Designing a nanobody against DksA

How can a few protein loops hold a surface where negatively charged glutamates lie among hydrophobic side chains? Burying the hydrophobic groups is rewarding, but a carboxylate stripped of water needs another partner. That is the problem posed by this largely helical site on DksA, an RNA polymerase-binding transcription factor from Planctomycetales. All structures and outcomes here come from computation, not from experiment.

Target sequence: MPDKQFIATMKQVLLELECELTERLSHDIDAERPGIDSAVGRLSFIDAYQQHEMDLNTRRRSAAQLASVHGALARIEKGNYGICERCGQEIDPERLEYLPETPFCTDCNT

Starting nanobody: QVQLVESGGGLVQAGGSLRLSCTASGRTSLILSVAWFRQAPGKEREFLATVGWILGRTYYMDSVKGRFTISRDKGKNTVYLQMDSLKPEDTAVYYCTAISRVTHEFAYWGQGTQVTVSS

Modelled complex:
């Protein structure tokens, strides 16, 4: 069983992550798609398009992380946080410090 | 938002010691780890050492291993860099920085503190 104080610390981390990720996803990072009538040249259009693609990937990663954070908070409520959902073994505390939202130990996360 | 403030820099003779401090404030639960970098004039920033925010695992570059010690006082949200056996080559601006749990990148930077080692 992971230490009770460690779980309380991880809950605080997860709640802060939830708050931050929710705020990041509420910003409109898709506000404008670059176009010819934006008074930018062809090189400027390519640069703006590449930035837009990077923003979409960041948004997808944040949404996936938030879903995992919600799952981890639910596991804390149920009393099974820190137990790998695939193999049932305890997840290494250093892995939980790095990825508090993970449901899997290193061996099962492939 | 996390803010980092360094202190403890100054002038010291070669062979001497200094302890730098880095105090974090704001949403410090978003910190994954704290690291120290330095930048000498005309050179690139150089990573020195890091410490994990919760479990306190440390990591050192070979260039400073044995001379520098990174440590953490979690109760004060403060990370220290104890620098011993200082050399003129250690003269630089020293920065603390923190890796964000959200981005896993060095997202928060202090203002820097000057360390000058005279021969």
């Amino acid at each position: 069983m992971p230490d009770k104080q460690f779980i309380a610390t991880m809950k605080q981390v997860l709640l802060e992550l939830e708050c931050e990720l929710t705020e990041r996803l509420s910003h409109d990072i898709d506000a404008e798609r670059p176009g010819i009538d934006s008074a930018v040249g062809r090189l400027s259009f390519i640069d703006a398009y590449q930035q837009h693609e990077m923003d979409l990937n960041t948004r997808r990663r944040s949404a996936a992380q938030l879903a995992s954070v919600h799952g981890a908070l639910a596991r804390i409520e149920k009393g099974n946080y820190g137990i790998c959902e695939r193999c049932g073994q305890e997840i290494d505390p250093e892995r939980l410090e790095y990825l508090p939202e993970t449901p899997f130990c290193t061996d099962c996360n492939t | 938002q996390v803010q980092l403030v360094e202190s403890g820099g100054g002038l010291v003779q070669a062979g001497g010691s200094l302890r730098l401090s880095c105090t974090a404030s704001g949403r410090t639960s978003l910190i994954l780890s704290v690291a120290w970098f330095r930048q000498a004039p005309g050179k690139e920033r150089e990573f020195l050492a890091t410490v994990g925010w919760i479990l306190g695992r440390t990591y050192y570059m070979d260039s400073v291993k044995g001379r520098f010690t990174i440590s953490r006082d979690k109760g004060k949200n403060t990370v220290y860099l104890q620098m011993d056996s200082l050399k003129p080559e250690d003269t630089a601006v020293y920065y603390c920085t923190a890796i964000s749990r959200v981005t896993h990148e060095f997202a928060y930077w202090g203002q820097g503190t000057q360390v000058t080692v005279s021969s």

Residues are numbered sequentially along each chain, not by an antibody scheme. Each trial alters the binder and is compared with the running best, initially the starting nanobody.

Trial 1. Is glycine 52 to serine favourable or unfavourable for binding?

Prediction: Favourable. In the binder's CDR2 loop, Gly52 only grazes the target's Glu97, whereas serine hydrogen bonds to it. A small hydroxyl probably gives the carboxylate a partner without crowding it. Ser52 is carried forward.

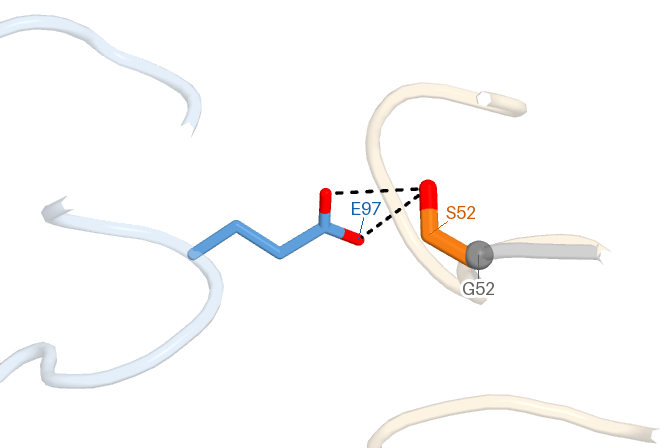
Glycine 52 to serine beside Glu97, with the old side chain gray, the new one orange and target residues blue. Only one of the repeated predictions is pictured each time, with dashes for its possible hydrogen bonds; some don't hold up in repeat predictions, and the text doesn't count them.

Trial 2. Hypothetically, would serine 52 to glycine with isoleucine 54 to lysine make binding worse or better?

Prediction: Much worse, and no reliable pose emerges. The pair removes the serine's hydrogen bond and puts a charge where CDR2's Ile54 lies against the target's Thr9, Met10 and Glu97. Either could contribute, and both are dropped.

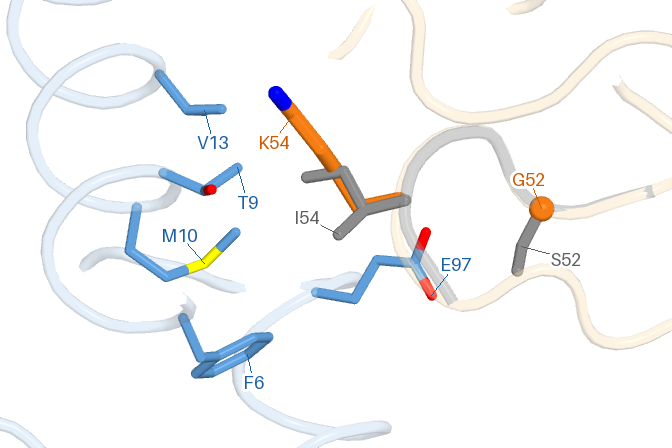
Isoleucine 54 to lysine and serine 52 to glycine, overlaid on the earlier pose, with target Phe6, Thr9, Met10 and Glu97.

Trial 3. Would serine 29 to arginine with arginine 101 to tyrosine hurt the binder's grip?

Prediction: No, it would improve it. In CDR1, Arg29 keeps the serine's contact with target Glu16 and also reaches Gln12. In CDR3, Tyr101 retains the arginine's contacts with target Val13 and the Glu97 backbone, adds packing against Leu17 and Pro100, and bonds through its own backbone to Gln65. Broader coverage may explain the gain, though the credit cannot be divided. Both are kept.

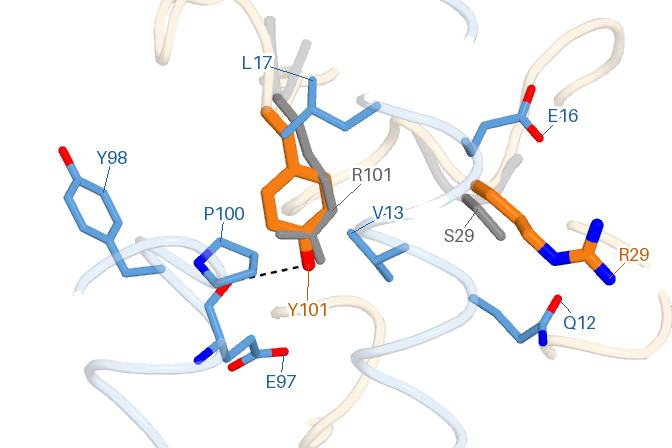
Arginine 101 to tyrosine and serine 29 to arginine, with target Gln12, Val13, Glu16, Leu17 and Pro100.

Trial 4. Does the binder bind better with arginine 29 to tyrosine, leucine 30 to valine and serine 52 to lysine?

Prediction: No, far worse. Tyr29 adds a contact with target Val13, but the shorter Val30 loses target Leu17 and Glu20, holding only Glu16. Lys52 rests against target Glu97 without the serine's hydrogen bond. The pose also shifts, so blame is hard to assign. None is kept.

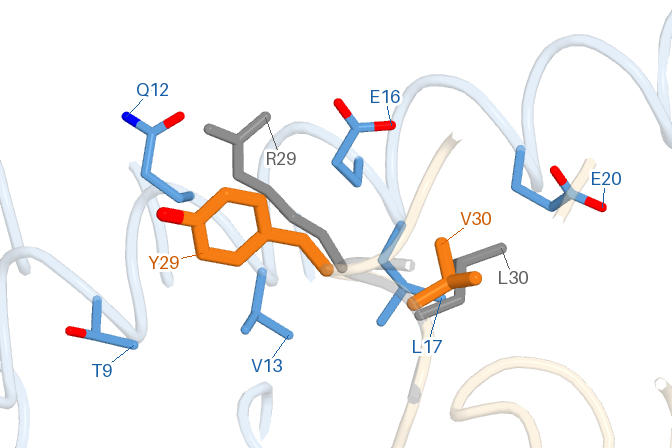
Arginine 29 to tyrosine and leucine 30 to valine, with target Gln12, Val13, Glu16, Leu17 and Glu20.

Trial 5. Is leucine 55 to histidine something I'd regret ordering?

Prediction: Probably; binding gets much worse. Leu55 in CDR2 nestles among the target's Phe6, Pro93, Glu94 and Glu97. Histidine touches and hydrogen bonds to Glu97 alone, and the binder's Ser52 loses its own bond to that residue. A polar ring seems a poor replacement for aliphatic packing, and Leu55 stays.

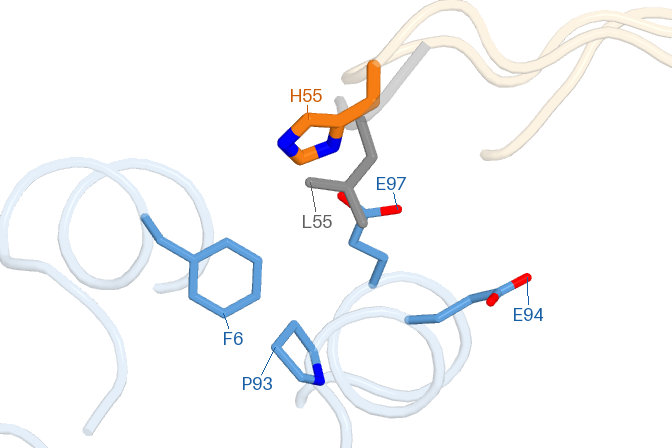
Leucine 55 to histidine, with target Phe6, Pro93, Glu94 and Glu97.

Trial 6. Do leucine 32 to phenylalanine, tryptophan 53 to arginine and phenylalanine 106 to tyrosine give a stronger binder or a weaker one?

Prediction: A stronger binder. Phe32 in CDR1 meets target Glu97 and Tyr98, as leucine does. Position 53 in CDR2 only brushes the target before and after, and 106 in CDR3 makes no lasting contact. These contacts leave the gain unexplained, but all three substitutions go forward.

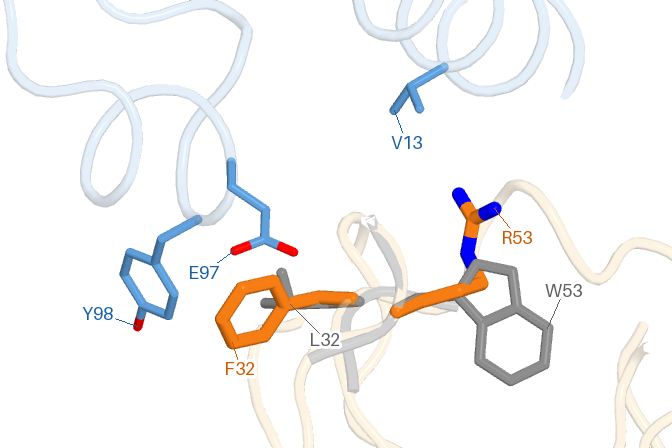
Leucine 32 to phenylalanine and tryptophan 53 to arginine, with target Val13, Glu97 and Tyr98.

Trial 7. State whether leucine 55 to arginine is favourable or unfavourable for binding.

Prediction: Unfavourable. Arginine keeps the packing and backbone hydrogen bond to target Glu97, but gives up Phe6, Pro93 and Glu94 and forms no salt bridge. As with histidine, lost packing is the likely cost. The running best stands.

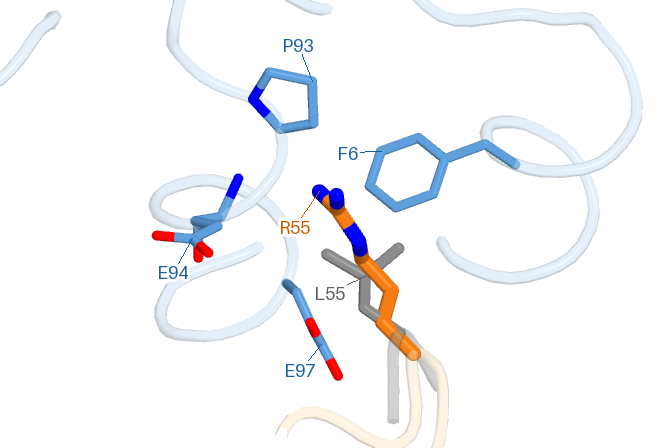
Leucine 55 to arginine, with target Phe6, Pro93, Glu94 and Glu97.

Trial 8. Would arginine 27 to glutamine with isoleucine 54 to valine make the binder worse or better?

Prediction: Neither better nor worse. Valine preserves the isoleucine's contacts with target Phe6, Thr9, Met10 and Glu97. In CDR1, glutamine trades Arg27's salt bridges to target Glu16, Glu20 and Glu23 for a hydrogen bond to Glu20. Those bridges may be worth little because water competes for them. Neither substitution is adopted.

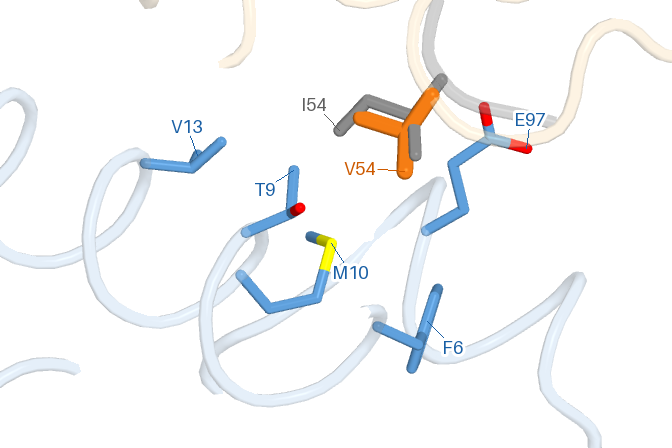
Isoleucine 54 to valine, with target Phe6, Thr9, Met10 and Glu97.

Trial 9. Would phenylalanine 32 to tyrosine with leucine 55 to isoleucine hurt the grip?

Prediction: No, binding should hold steady. Tyr32 still lies against target Glu97 and Tyr98, and Ile55 keeps all the leucine's partners, including Phe6 and Pro93. Similar shapes apparently do similar work. The running best is unchanged.

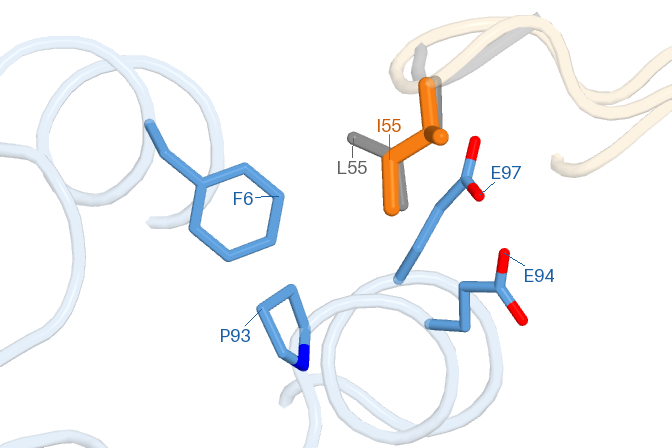
Leucine 55 to isoleucine, with target Phe6, Pro93, Glu94 and Glu97.

Trial 10. Does the binder bind better with phenylalanine 32 to leucine and valine 102 to lysine?

Prediction: No, worse. Leu32 keeps target Tyr98 but loses Glu97. In CDR3, Val102 rests against target Arg24; lysine instead touches Leu21 and forms a salt bridge with Glu20, while bringing its positive charge near Arg24. Repulsion, reduced packing or both may outweigh the new bridge. Both are discarded.

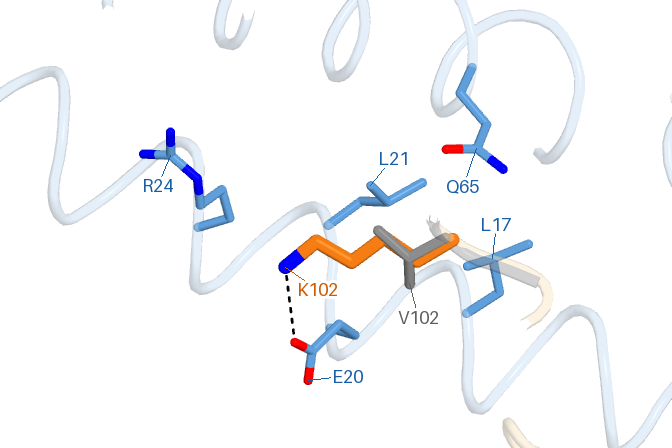
Valine 102 to lysine, with target Glu20, Leu21 and Arg24.

Trial 11. Would I regret ordering leucine 30 to tyrosine with arginine 57 to histidine?

Prediction: Probably; binding gets far worse. Tyr30 retains only Glu20 of the leucine's target partners, losing Glu16 and Leu17. In CDR2, His57 replaces a salt bridge to target Glu94 with a hydrogen bond, and the binder's Arg27 loses its bonds to target Glu16. The large ring may fit poorly at 30, but its effect is not isolated. Neither is kept.

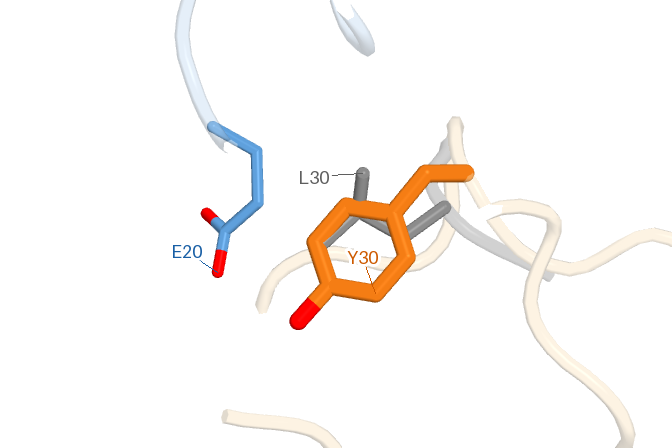
Leucine 30 to tyrosine near target Glu20, with the old binder overlaid on the new pose.

Trial 12. Which better describes serine 52 to arginine: stronger than the running best, or weaker?

Prediction: Neither; it binds about equivalently. A salt bridge and packing against target Glu97 replace the serine's hydrogen bond. Either way the carboxylate has a partner, which may be what matters. Ser52 stays.

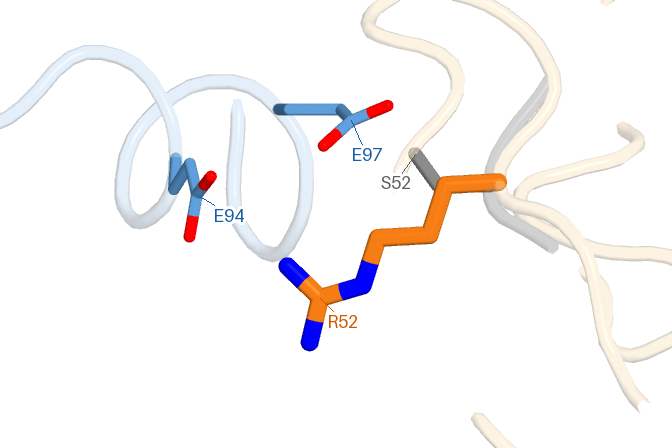
Serine 52 to arginine, with target Glu94 and Glu97.

Trial 13. State whether isoleucine 99 to glutamate with tyrosine 101 to leucine is favourable or unfavourable.

Prediction: Favourable. In CDR3, Ile99 has no stable target contact, while glutamate hydrogen bonds to target Tyr98. Leu101 gives up target Val13, Leu17 and the Glu97 backbone, but keeps Tyr98, Pro100 and Gln65. The binder's His104 also gains packing against target Leu99. A better fit around Tyr98 may underlie the joint gain. Both are carried forward.

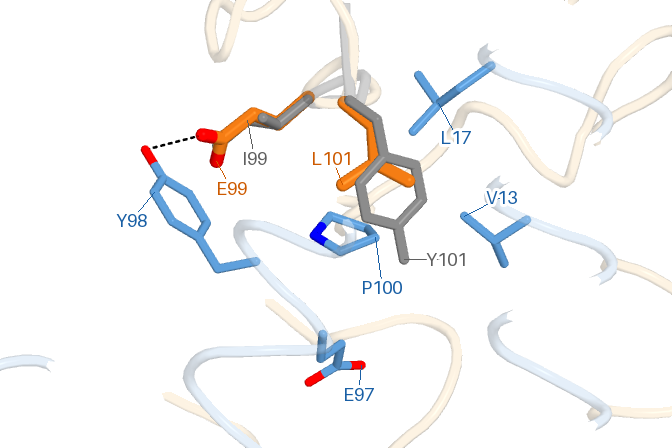
Tyrosine 101 to leucine and isoleucine 99 to glutamate, with target Val13, Leu17, Tyr98 and Pro100.

Trial 14. Hypothetically, would arginine 53 to tryptophan, arginine 57 to threonine and leucine 101 to arginine make binding worse or better?

Prediction: Worse. Trp53 gains a backbone hydrogen bond to target Glu97, but Thr57 offers Glu94 only a hydrogen bond in place of a salt bridge. Arg101 leaves target Gln65, Tyr98 and Pro100 for Val13 and the Glu97 backbone, and the binder's Glu99 loses its bond to Tyr98. The losses plausibly dominate, and none is kept.

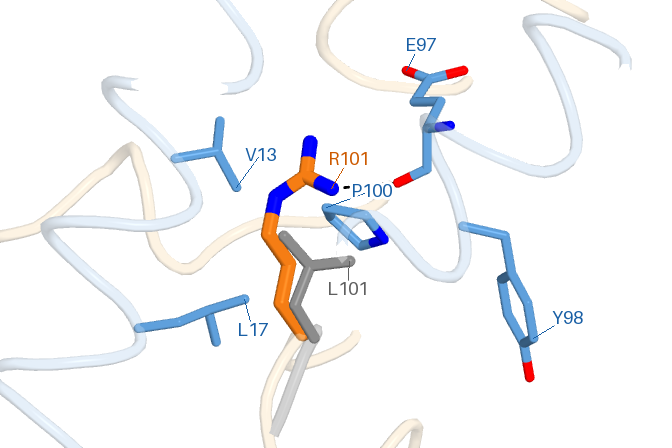
Leucine 101 to arginine, with target Val13, Glu97, Tyr98 and Pro100.

Trial 15. Would isoleucine 54 to glycine with histidine 104 to leucine hurt the grip?

Prediction: Yes, it would weaken binding greatly, leaving no dependable pose. Glycine removes the side chain that covers target Phe6 and Thr9 and may loosen CDR2. Leucine replaces the CDR3 ring lying against target Tyr98 and Leu99. Either could be responsible, and both are dropped.

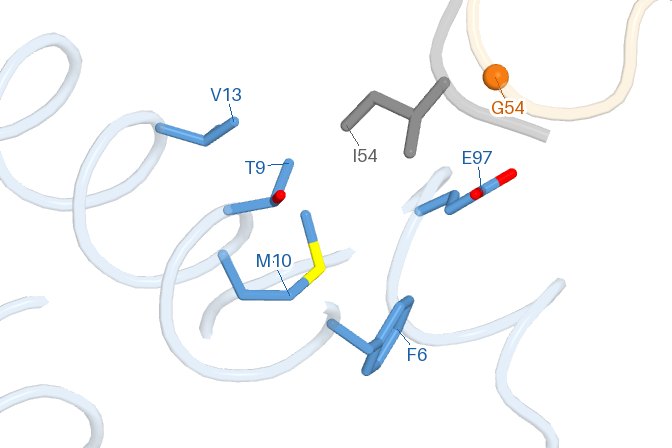
Isoleucine 54 to glycine, with target Phe6, Thr9, Met10 and Glu97.

Trial 16. Does the binder bind better with arginine 53 to alanine?

Prediction: No, about the same. Arg53 only skims target Val13 and Glu97, and alanine bonds to Glu97 through its backbone. The long side chain therefore seems dispensable, though the running best retains it.

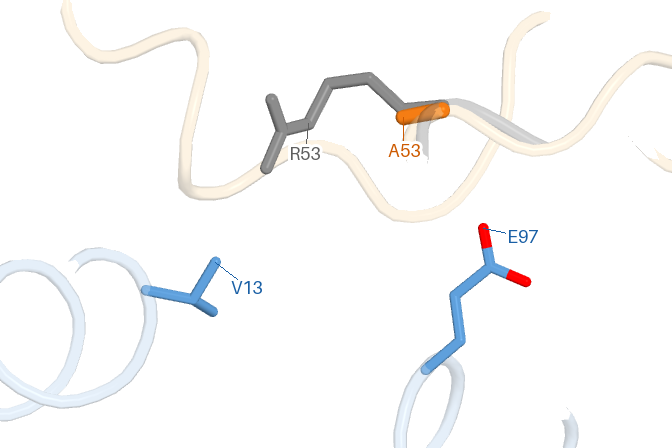
Arginine 53 to alanine, with target Val13 and Glu97.

Trial 17. Is isoleucine 54 to lysine with leucine 55 to phenylalanine something I'd regret ordering?

Prediction: Probably; binding gets much worse. Lys54 abandons target Phe6, Thr9 and Glu97 for Val13. Phe55 moves onto target Thr9 and Met10, leaving Pro93 and Glu94. Both positions lose their backbone hydrogen bonds to Glu97, suggesting a displaced loop that new contacts elsewhere cannot offset. Neither is kept.

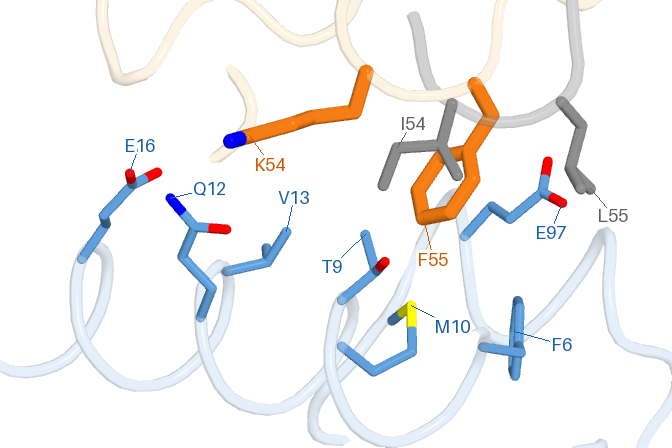
Leucine 55 to phenylalanine and isoleucine 54 to lysine, with target Phe6, Thr9, Met10, Val13 and Glu97.

The best design overall comes from trial 13. It has a confidently modelled interface and is predicted to bind far better than the start, carrying Arg29, Phe32, Ser52, Arg53, Glu99, Leu101 and Tyr106.

Final nanobody: QVQLVESGGGLVQAGGSLRLSCTASGRTRLIFSVAWFRQAPGKEREFLATVSRILGRTYYMDSVKGRFTISRDKGKNTVYLQMDSLKPEDTAVYYCTAESLVTHEYAYWGQGTQVTVSS

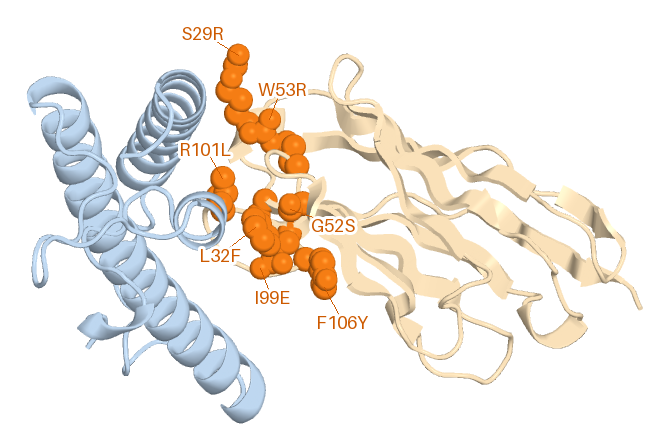
The final complex, target pale blue and binder pale orange, with side chains that differ from the start as orange spheres.

What does this target want? The predictions favour a CDR2 built around target Glu97: serine or arginine at binder position 52 to partner the carboxylate, and branched aliphatic side chains at 54 and 55 to cover target Phe6 while their backbones bond to Glu97. They also favour, on evidence from combined substitutions, Arg29 and Leu30 along the helix bearing target Glu16, an aromatic ring at 32, and Arg57 against target Glu94. In CDR3, the preferred set is Glu99, Leu101 and His104 around target Tyr98, with uncharged Val102 beside target Arg24. Binder positions 27 and 53 appear more forgiving.

The predictions argue against histidine or arginine at 55 and, less directly, against lysine or glycine at 54, valine or tyrosine at 30, and lysine at 102. Acidic as the site is, they do not favour adding positive charge at the expense of hydrophobic packing.